A Helical Minibinder for Methylophaga Pseudoazurin

The target was pseudoazurin from Methylophaga, a small copper protein of electron transfer. Its site comprised two helical segments and neighboring loops, presenting glycine backbone, leucine, methionine, histidines and several lysines.

Target sequence: MSILKKSLTVLTLATLFSSSLVFAKDVTVQAEGTKFDPLIVNVDPGDTVYWTNMDIHNVHFMFQPDGAKDFKSEIGQNTSREFTKEGIYVYQCDPHIGLGMGGAVVVGKPSNLDTLKSTKLHGGLGMIAHKVIKAESK

Starting binder sequence: NILIRIIVRLALAQGSPSAGLQLIAELGMANGMSPDTIAMILNIFMNEYMRRLRERGELSEEEIEEETQRVEEDMIRVVDEVEEADEELRARQQ

Predicted complex (target, then binder):
Amino acid sequence: MSILKKSLTVLTLATLFSSSLVFAKDVTVQAEGTKFDPLIVNVDPGDTVYWTNMDIHNVHFMFQPDGAKDFKSEIGQNTSREFTKEGIYVYQCDPHIGLGMGGAVVVGKPSNLDTLKSTKLHGGLGMIAHKVIKAESK
Amino acid sequence: NILIRIIVRLALAQGSPSAGLQLIAELGMANGMSPDTIAMILNIFMNEYMRRLRERGELSEEEIEEETQRVEEDMIRVVDEVEEADEELRARQQ
Repeated sequence: MSILKKSLTVLTLATLFSSSLVFAKDVTVQAEGTKFDPLIVNVDPGDTVYWTNMDIHNVHFMFQPDGAKDFKSEIGQNTSREFTKEGIYVYQCDPHIGLGMGGAVVVGKPSNLDTLKSTKLHGGLGMIAHKVIKAESK
Repeated sequence: NILIRIIVRLALAQGSPSAGLQLIAELGMANGMSPDTIAMILNIFMNEYMRRLRERGELSEEEIEEETQRVEEDMIRVVDEVEEADEELRARQQ
């Protein structure tokens, strides 16, 4: 009786952890010249985005849903971010934002679309925001 | 790139930022530049235009913000037009 109860409890906890891991997937964004490809990625909560070919680039998130943690990677390192908070995230490459280098991640529902519209991001970030707004309004 | 610098200089010499943005799109497309390259040049132009506008010291911060908003709206329209023109061109080549 005691051994069977312990085994059932361990199995239940392991099942809960396994279920969380089964829903996560990986998405890759490649830096290519002075752009990110894809420019906009759609992921689910729990997914991870990987940035590759980052020898002269970084990822610095400039617009996020409320409650999302700040994120700024170092220049020259491939990086990744797990996304748990739903909404639209907009990022830039700091050394190349003057050339318009940036991108967006849409996590689940674009719950902060109206906030993005009213925030009035400038320059290259404004161009990226426009493309996200256009895509989410179709 | 010397061509990009020439295009930006010519665009800054136009009588308005709207005319500068249009010139960049026209010269960029005429030189076979991709929409991404043209968008990069538009962004370079915008940054330099605003830097020069602030340097003149003739406008309040509110007036600069209003002018920034107007020029950015024009830039977005030009980007959309360039992308539509490129999509149309590629559809004809297929």

The 94-residue binder faced the site with helix 3, around target Gly98 and Leu99, and helix 4, along target His122 to Lys134. All structures and binding effects described here were computed rather than measured. Each candidate was made from, and compared with, the working design, the best up to that point.

1. Glu72Met+Val79Tyr changed helix 4, where Glu72 had hydrogen-bonded to target His122 and the Gly123 backbone, and Val79 had rested on target Met127. Predicted binding improved greatly, and this became the working design. Met72 lay against target His122, Gly123 and Gly126, while Tyr79 spanned Met127 and Lys131. Broader packing may have outweighed a lost salt bridge from binder Glu83 to Lys131, though neither mutation was tested alone.

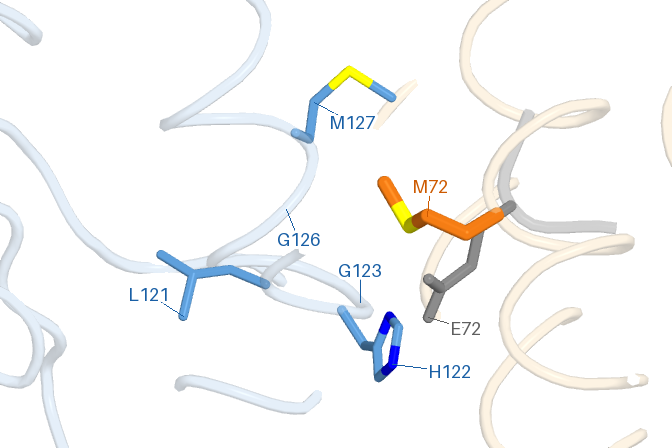
Glu72Met near target His122, Gly123 and Gly126, with the old side chain gray, the new orange and target residues blue. Dashes in these pictures mark polar contacts in a single prediction; the text goes by what most predictions agree on, which may be fewer bonds.

2. Thr68Tyr replaced a helix 4 residue that leaned on target His122. The variant was predicted to bind less avidly than the working design. Tyr68 kept that contact and hydrogen-bonded to the target Gly123 backbone, but may have unsettled other residues: binder Met72 left His122, and Asn43 lost two bonds to target backbone.

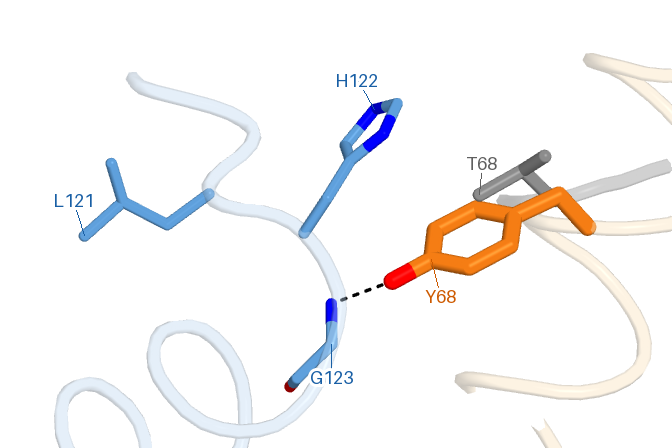
Thr68Tyr beside target Leu121, His122 and Gly123.

3. Glu65Arg+Tyr79Asn altered two helix 4 residues, the first hydrogen-bonded to target His122, the second covering Met127 and Lys131. The modelled association was strongly disfavored. No reliable pose emerged; loss of the ring and added positive charge near a lysine-rich site were both plausible causes.

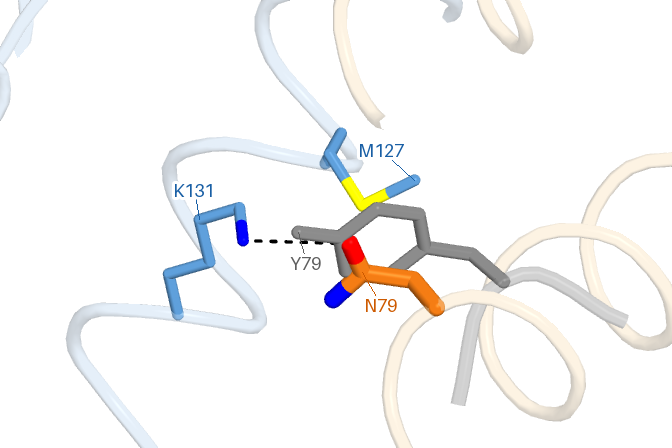
Tyr79Asn beside target Met127 and Lys131.

4. Met46Leu+Asp80Leu replaced a helix 3 methionine that grazed target Gly123 and a helix 4 aspartate that hydrogen-bonded to His130 and paired with Lys134. Computed binding deteriorated sharply. The binder could not be placed with confidence, perhaps because leucine could supply neither polar interaction.

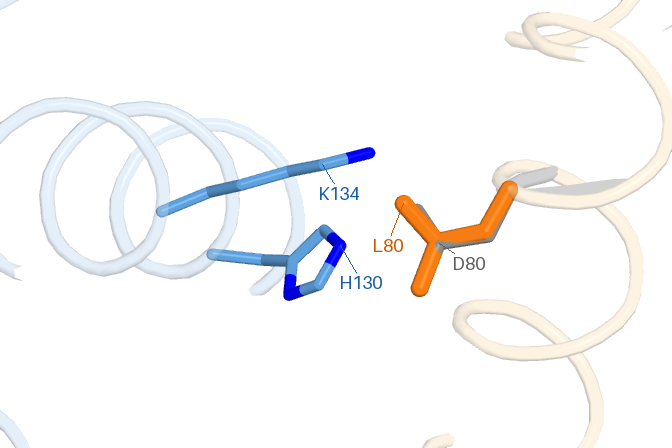
Asp80Leu, laid onto the earlier design's pose, near target His130 and Lys134.

5. Glu65Leu+Gln69Thr changed helix 4, where Glu65 bonded to target His122 and Gln69 brushed Lys120 and His122. The variant was expected to bind less avidly. Both new residues only skimmed His122, and the missing hydrogen bond may have contributed.

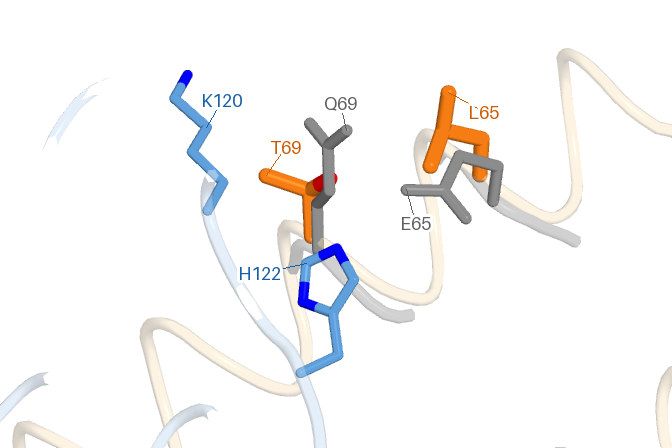
Glu65Leu+Gln69Thr near target Lys120 and His122.

6. Met40Val+Met75Val exchanged methionines that reached from helix 3 to target Leu99 and from helix 4 to target Gly123 and Met127. For this binder, association was predicted to be heavily disfavored. The valines scarcely reached Leu99 and Met127, suggesting that length mattered at one or both positions.

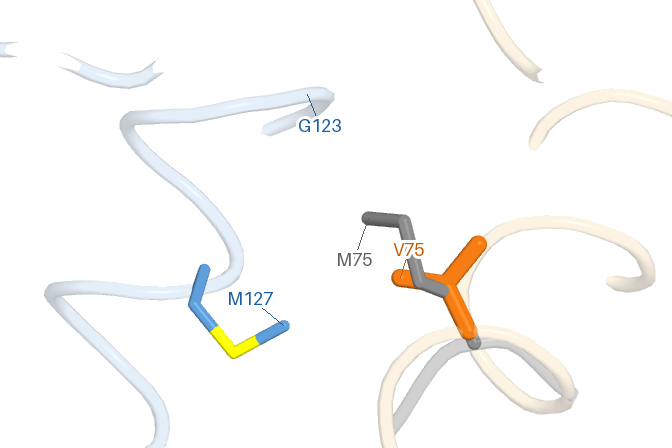
Met75Val beside target Gly123 and Met127.

7. Gln69Tyr enlarged the helix 4 residue at the fringe of target Lys120 and His122. Predicted binding deteriorated. The ring settled against Lys120, but binder Glu65 lost its hydrogen bond to His122, apparently a poor exchange.

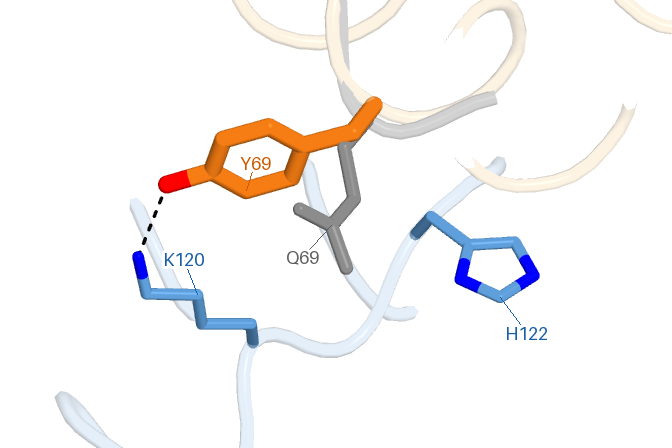
Gln69Tyr near target Lys120 and His122.

8. Ile44Phe replaced a helix 3 side chain seated on target Leu99. The variant was computed to bind less avidly. Although larger, phenylalanine made only glancing contact with target Gly98 and Leu99, so shape probably counted for more than bulk.

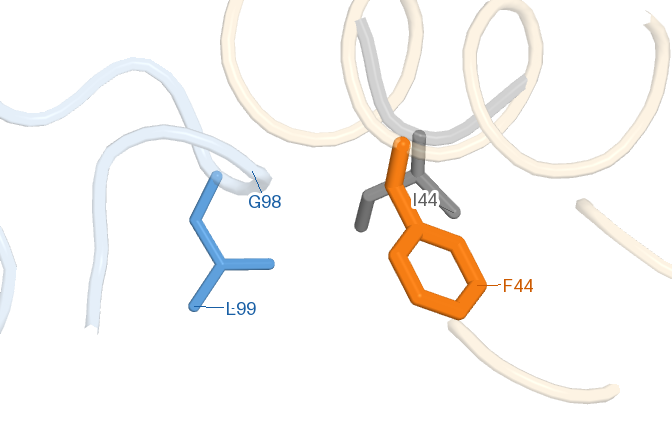
Ile44Phe beside target Gly98 and Leu99.

9. Asp80Glu added one methylene to the helix 4 partner of target His130 and Lys134. The predicted association was strongly disfavored. No dependable pose was obtained. Since the charge was unchanged, the position seemed to require precise placement of the carboxylate.

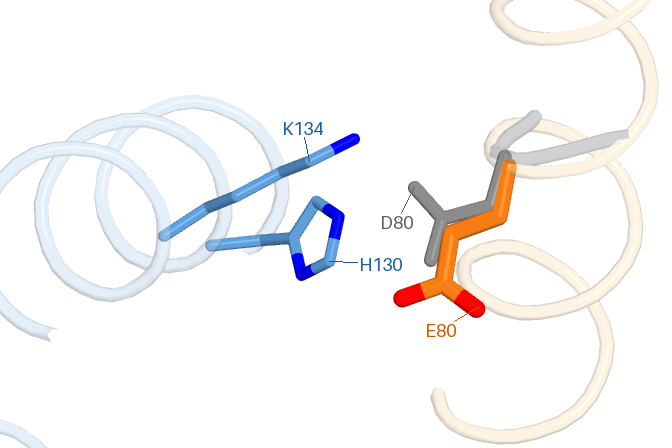
Asp80Glu near target His130 and Lys134.

10. Asn43His+Ile44His changed helix 3, where Asn43 hydrogen-bonded to the backbone of target Ile97, Gly98 and Gly124, and Ile44 met Leu99. Modelled binding deteriorated greatly. The complex had no trustworthy arrangement; imidazole rings may have suited neither the close backbone approach nor the nonpolar contact.

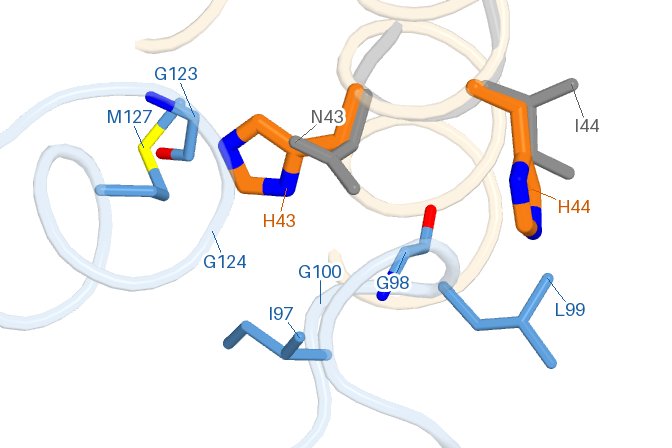
Asn43His+Ile44His, laid onto the earlier design's pose, near target Ile97, Gly98, Leu99 and Gly124.

11. Tyr79Arg+Glu83Ala replaced the helix 4 ring over target Met127 and Lys131 and a glutamate then paired with target Lys134. The variant was predicted to bind far less avidly. Its placement was uncertain, but adding a cation and removing an anion beside two lysines plausibly caused repulsion.

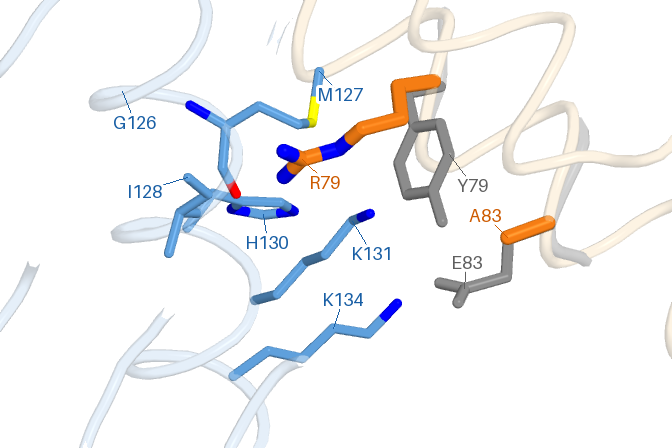
Tyr79Arg+Glu83Ala, laid onto the earlier design's pose, near target Met127, Lys131 and Lys134.

12. Ile76Tyr altered a helix 4 residue that lay against target His130. The computed association was favored, and the candidate became the working design. Tyr76 covered target Gly126, Met127 and His130 and hydrogen-bonded to the Gly126 backbone, while binder Gln69 engaged Lys120 and His122. Wider packing with a polar anchor probably explained the gain.

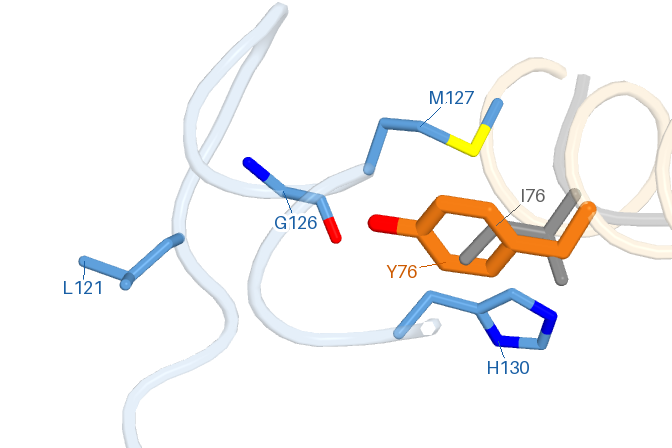
Ile76Tyr among target Gly126, Met127 and His130.

13. Thr68Tyr was tried in this new background, where the threonine still touched target His122. Predicted binding deteriorated. Tyr68 again bonded to the target Gly123 backbone, but binder Gln69 and Met72 lost interactions with His122, which may have cost more than the new bond supplied.

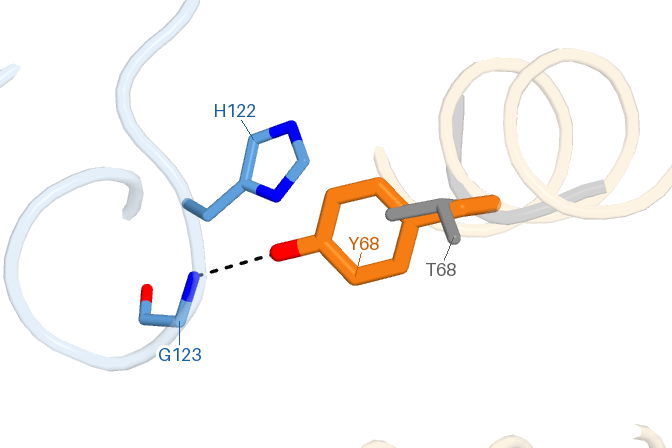
Thr68Tyr beside target His122 and Gly123.

14. Asn43Gly+Ile44Trp+Glu83Leu replaced the amide bonded to three target backbone positions, the isoleucine on target Leu99 and the acid paired with target Lys134. The variant was expected to bind much less avidly. Trp44 still met Leu99, but the backbone bonds and salt bridge vanished, as did binder Asn47's bond to Gly98 and Asp36's pairing with target Lys35. These polar losses probably outweighed a new bridge from Asp36 to target Lys131.

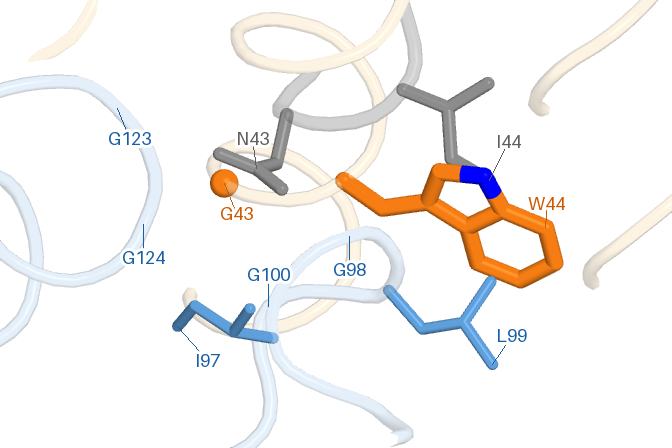
Asn43Gly+Ile44Trp near target Ile97, Gly98, Leu99 and Gly124.

15. Tyr76Ser exchanged the helix 4 ring spanning target Gly126, Met127 and His130 for a short hydroxyl side chain. The modelled association was heavily disfavored. No convincing pose remained; serine presumably lacked both the reach and the packing surface.

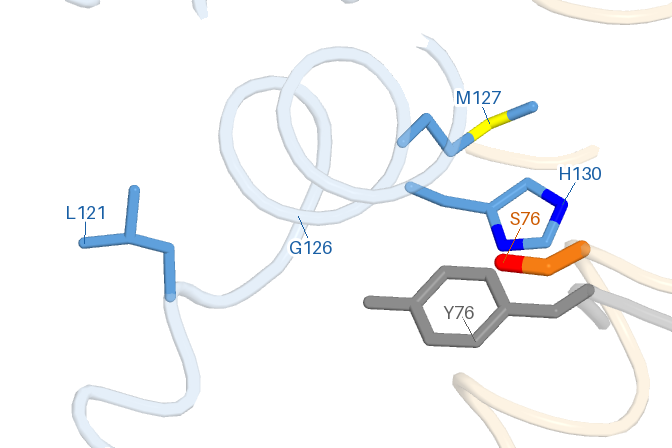
Tyr76Ser near target Gly126, Met127 and His130.

16. Arg5Ile+Ala39Asp+Thr68Tyr involved three helices: Arg5 in helix 1 had no steady target contact, Ala39 in helix 3 grazed target Lys131, and Thr68 rested on target His122. Predicted binding improved, and all three mutations were carried forward. Asp39 formed a salt bridge with Lys131, Tyr68 bonded to the target Gly123 backbone, and Ile5 stayed off the interface; binder Asn43 lost two backbone bonds. Since Thr68Tyr alone had been unfavorable, the salt bridge was a plausible, though unisolated, cause.

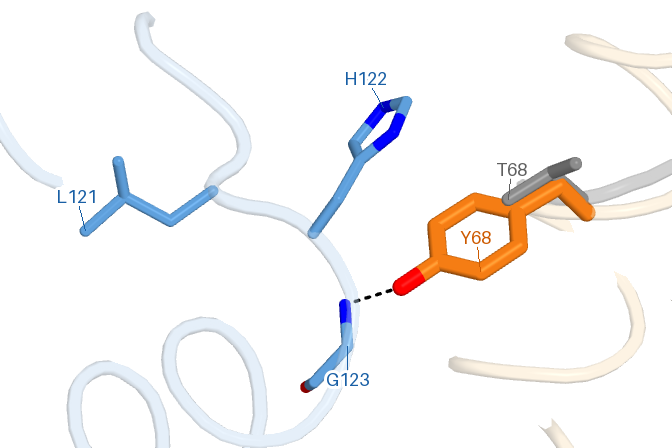
Thr68Tyr alongside target Leu121, His122 and Gly123.

17. Asp39Phe+Asp80Tyr put aromatic rings in place of the aspartates paired with target Lys131 and Lys134, the second also bonded to His130. The variant was computed to bind far less avidly. It found no reliable position, consistent with a need for acidic partners opposite these lysines.

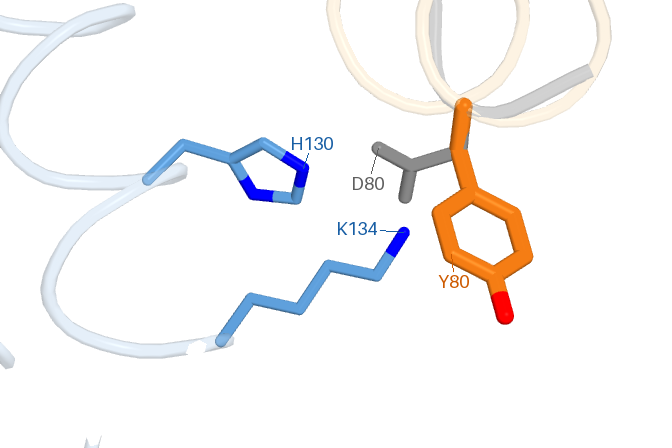
Asp80Tyr, laid onto the earlier design's pose, near target His130 and Lys134.

18. Met72Ala shortened a helix 4 residue then lying on target Gly126. The predicted association was favored, and this became the working design. Ala72 made no steady target contact, but binder Asn43 regained its bond to the target Gly98 backbone. With tyrosines now at binder positions 68 and 76, a small residue between them may have eased crowding.

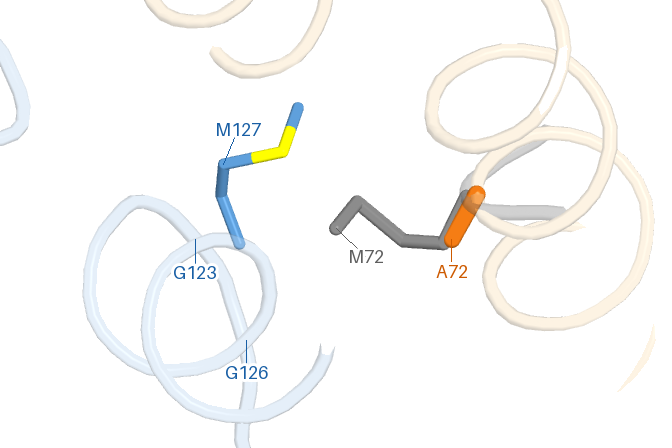
Met72Ala near target Gly123, Gly126 and Met127.

19. Asp39Met+Gln69Glu+Tyr76Phe changed residues that respectively paired with target Lys131, leaned on Lys120 and hydrogen-bonded to the Gly126 backbone. Computed binding deteriorated sharply. Met39 met target Met127, Glu69 paired with Lys120, and Phe76 kept the ring's packing without its hydrogen bond. Losing that bond, the Asp39 salt bridge or both probably outweighed the new contacts.

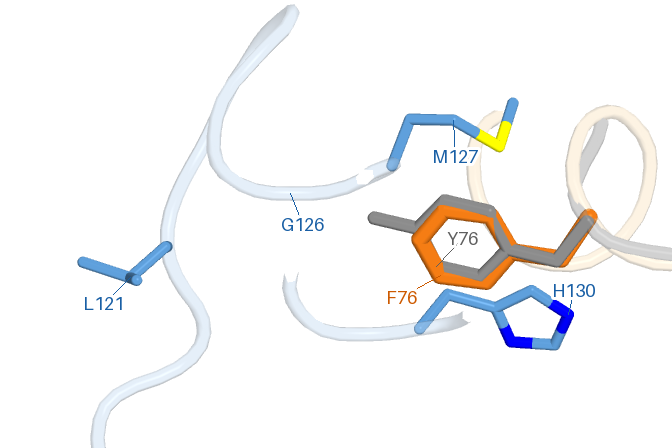
Tyr76Phe among target Gly126, Met127 and His130.

The best design overall was candidate 18, which differed from the start by Arg5Ile+Ala39Asp+Thr68Tyr+Glu72Ala+Ile76Tyr+Val79Tyr. It was predicted to bind far better than the starting binder, through a confidently modelled interface.

Final binder sequence: NILIIIIVRLALAQGSPSAGLQLIAELGMANGMSPDTIDMILNIFMNEYMRRLRERGELSEEEIEEEYQRVAEDMYRVYDEVEEADEELRARQQ

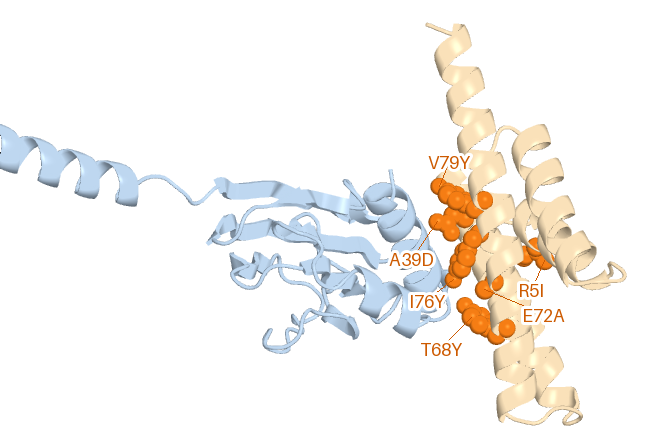
The whole final complex, with the target pale blue, the binder pale orange and side chains that differ from the start as orange spheres.

The predictions favored a binder that covered target Met127 and its neighbors with Met75, Tyr76 and Tyr79, the Tyr76 hydroxyl reaching the target backbone. On helix 3, they favored Met40 and Ile44 against target Leu99, with the small amides of Asn43 and Asn47 bonded to glycine backbone. Binder Asp36, Asp39 and Asp80 matched target Lys35, Lys131 and Lys134, and Glu65 bonded to target His122. Alanine suited position 72 once tyrosines flanked it, whereas Tyr68 was accepted only alongside other mutations.

The changes to avoid, by these predictions, were any tested replacement of Asp80, even glutamate, serine at 76, and aromatic rings at 44 or 69. Combined mutations also argued against shortening Met40 and Met75, replacing Asn43 or Tyr79, and adding positive charge near the target's lysines.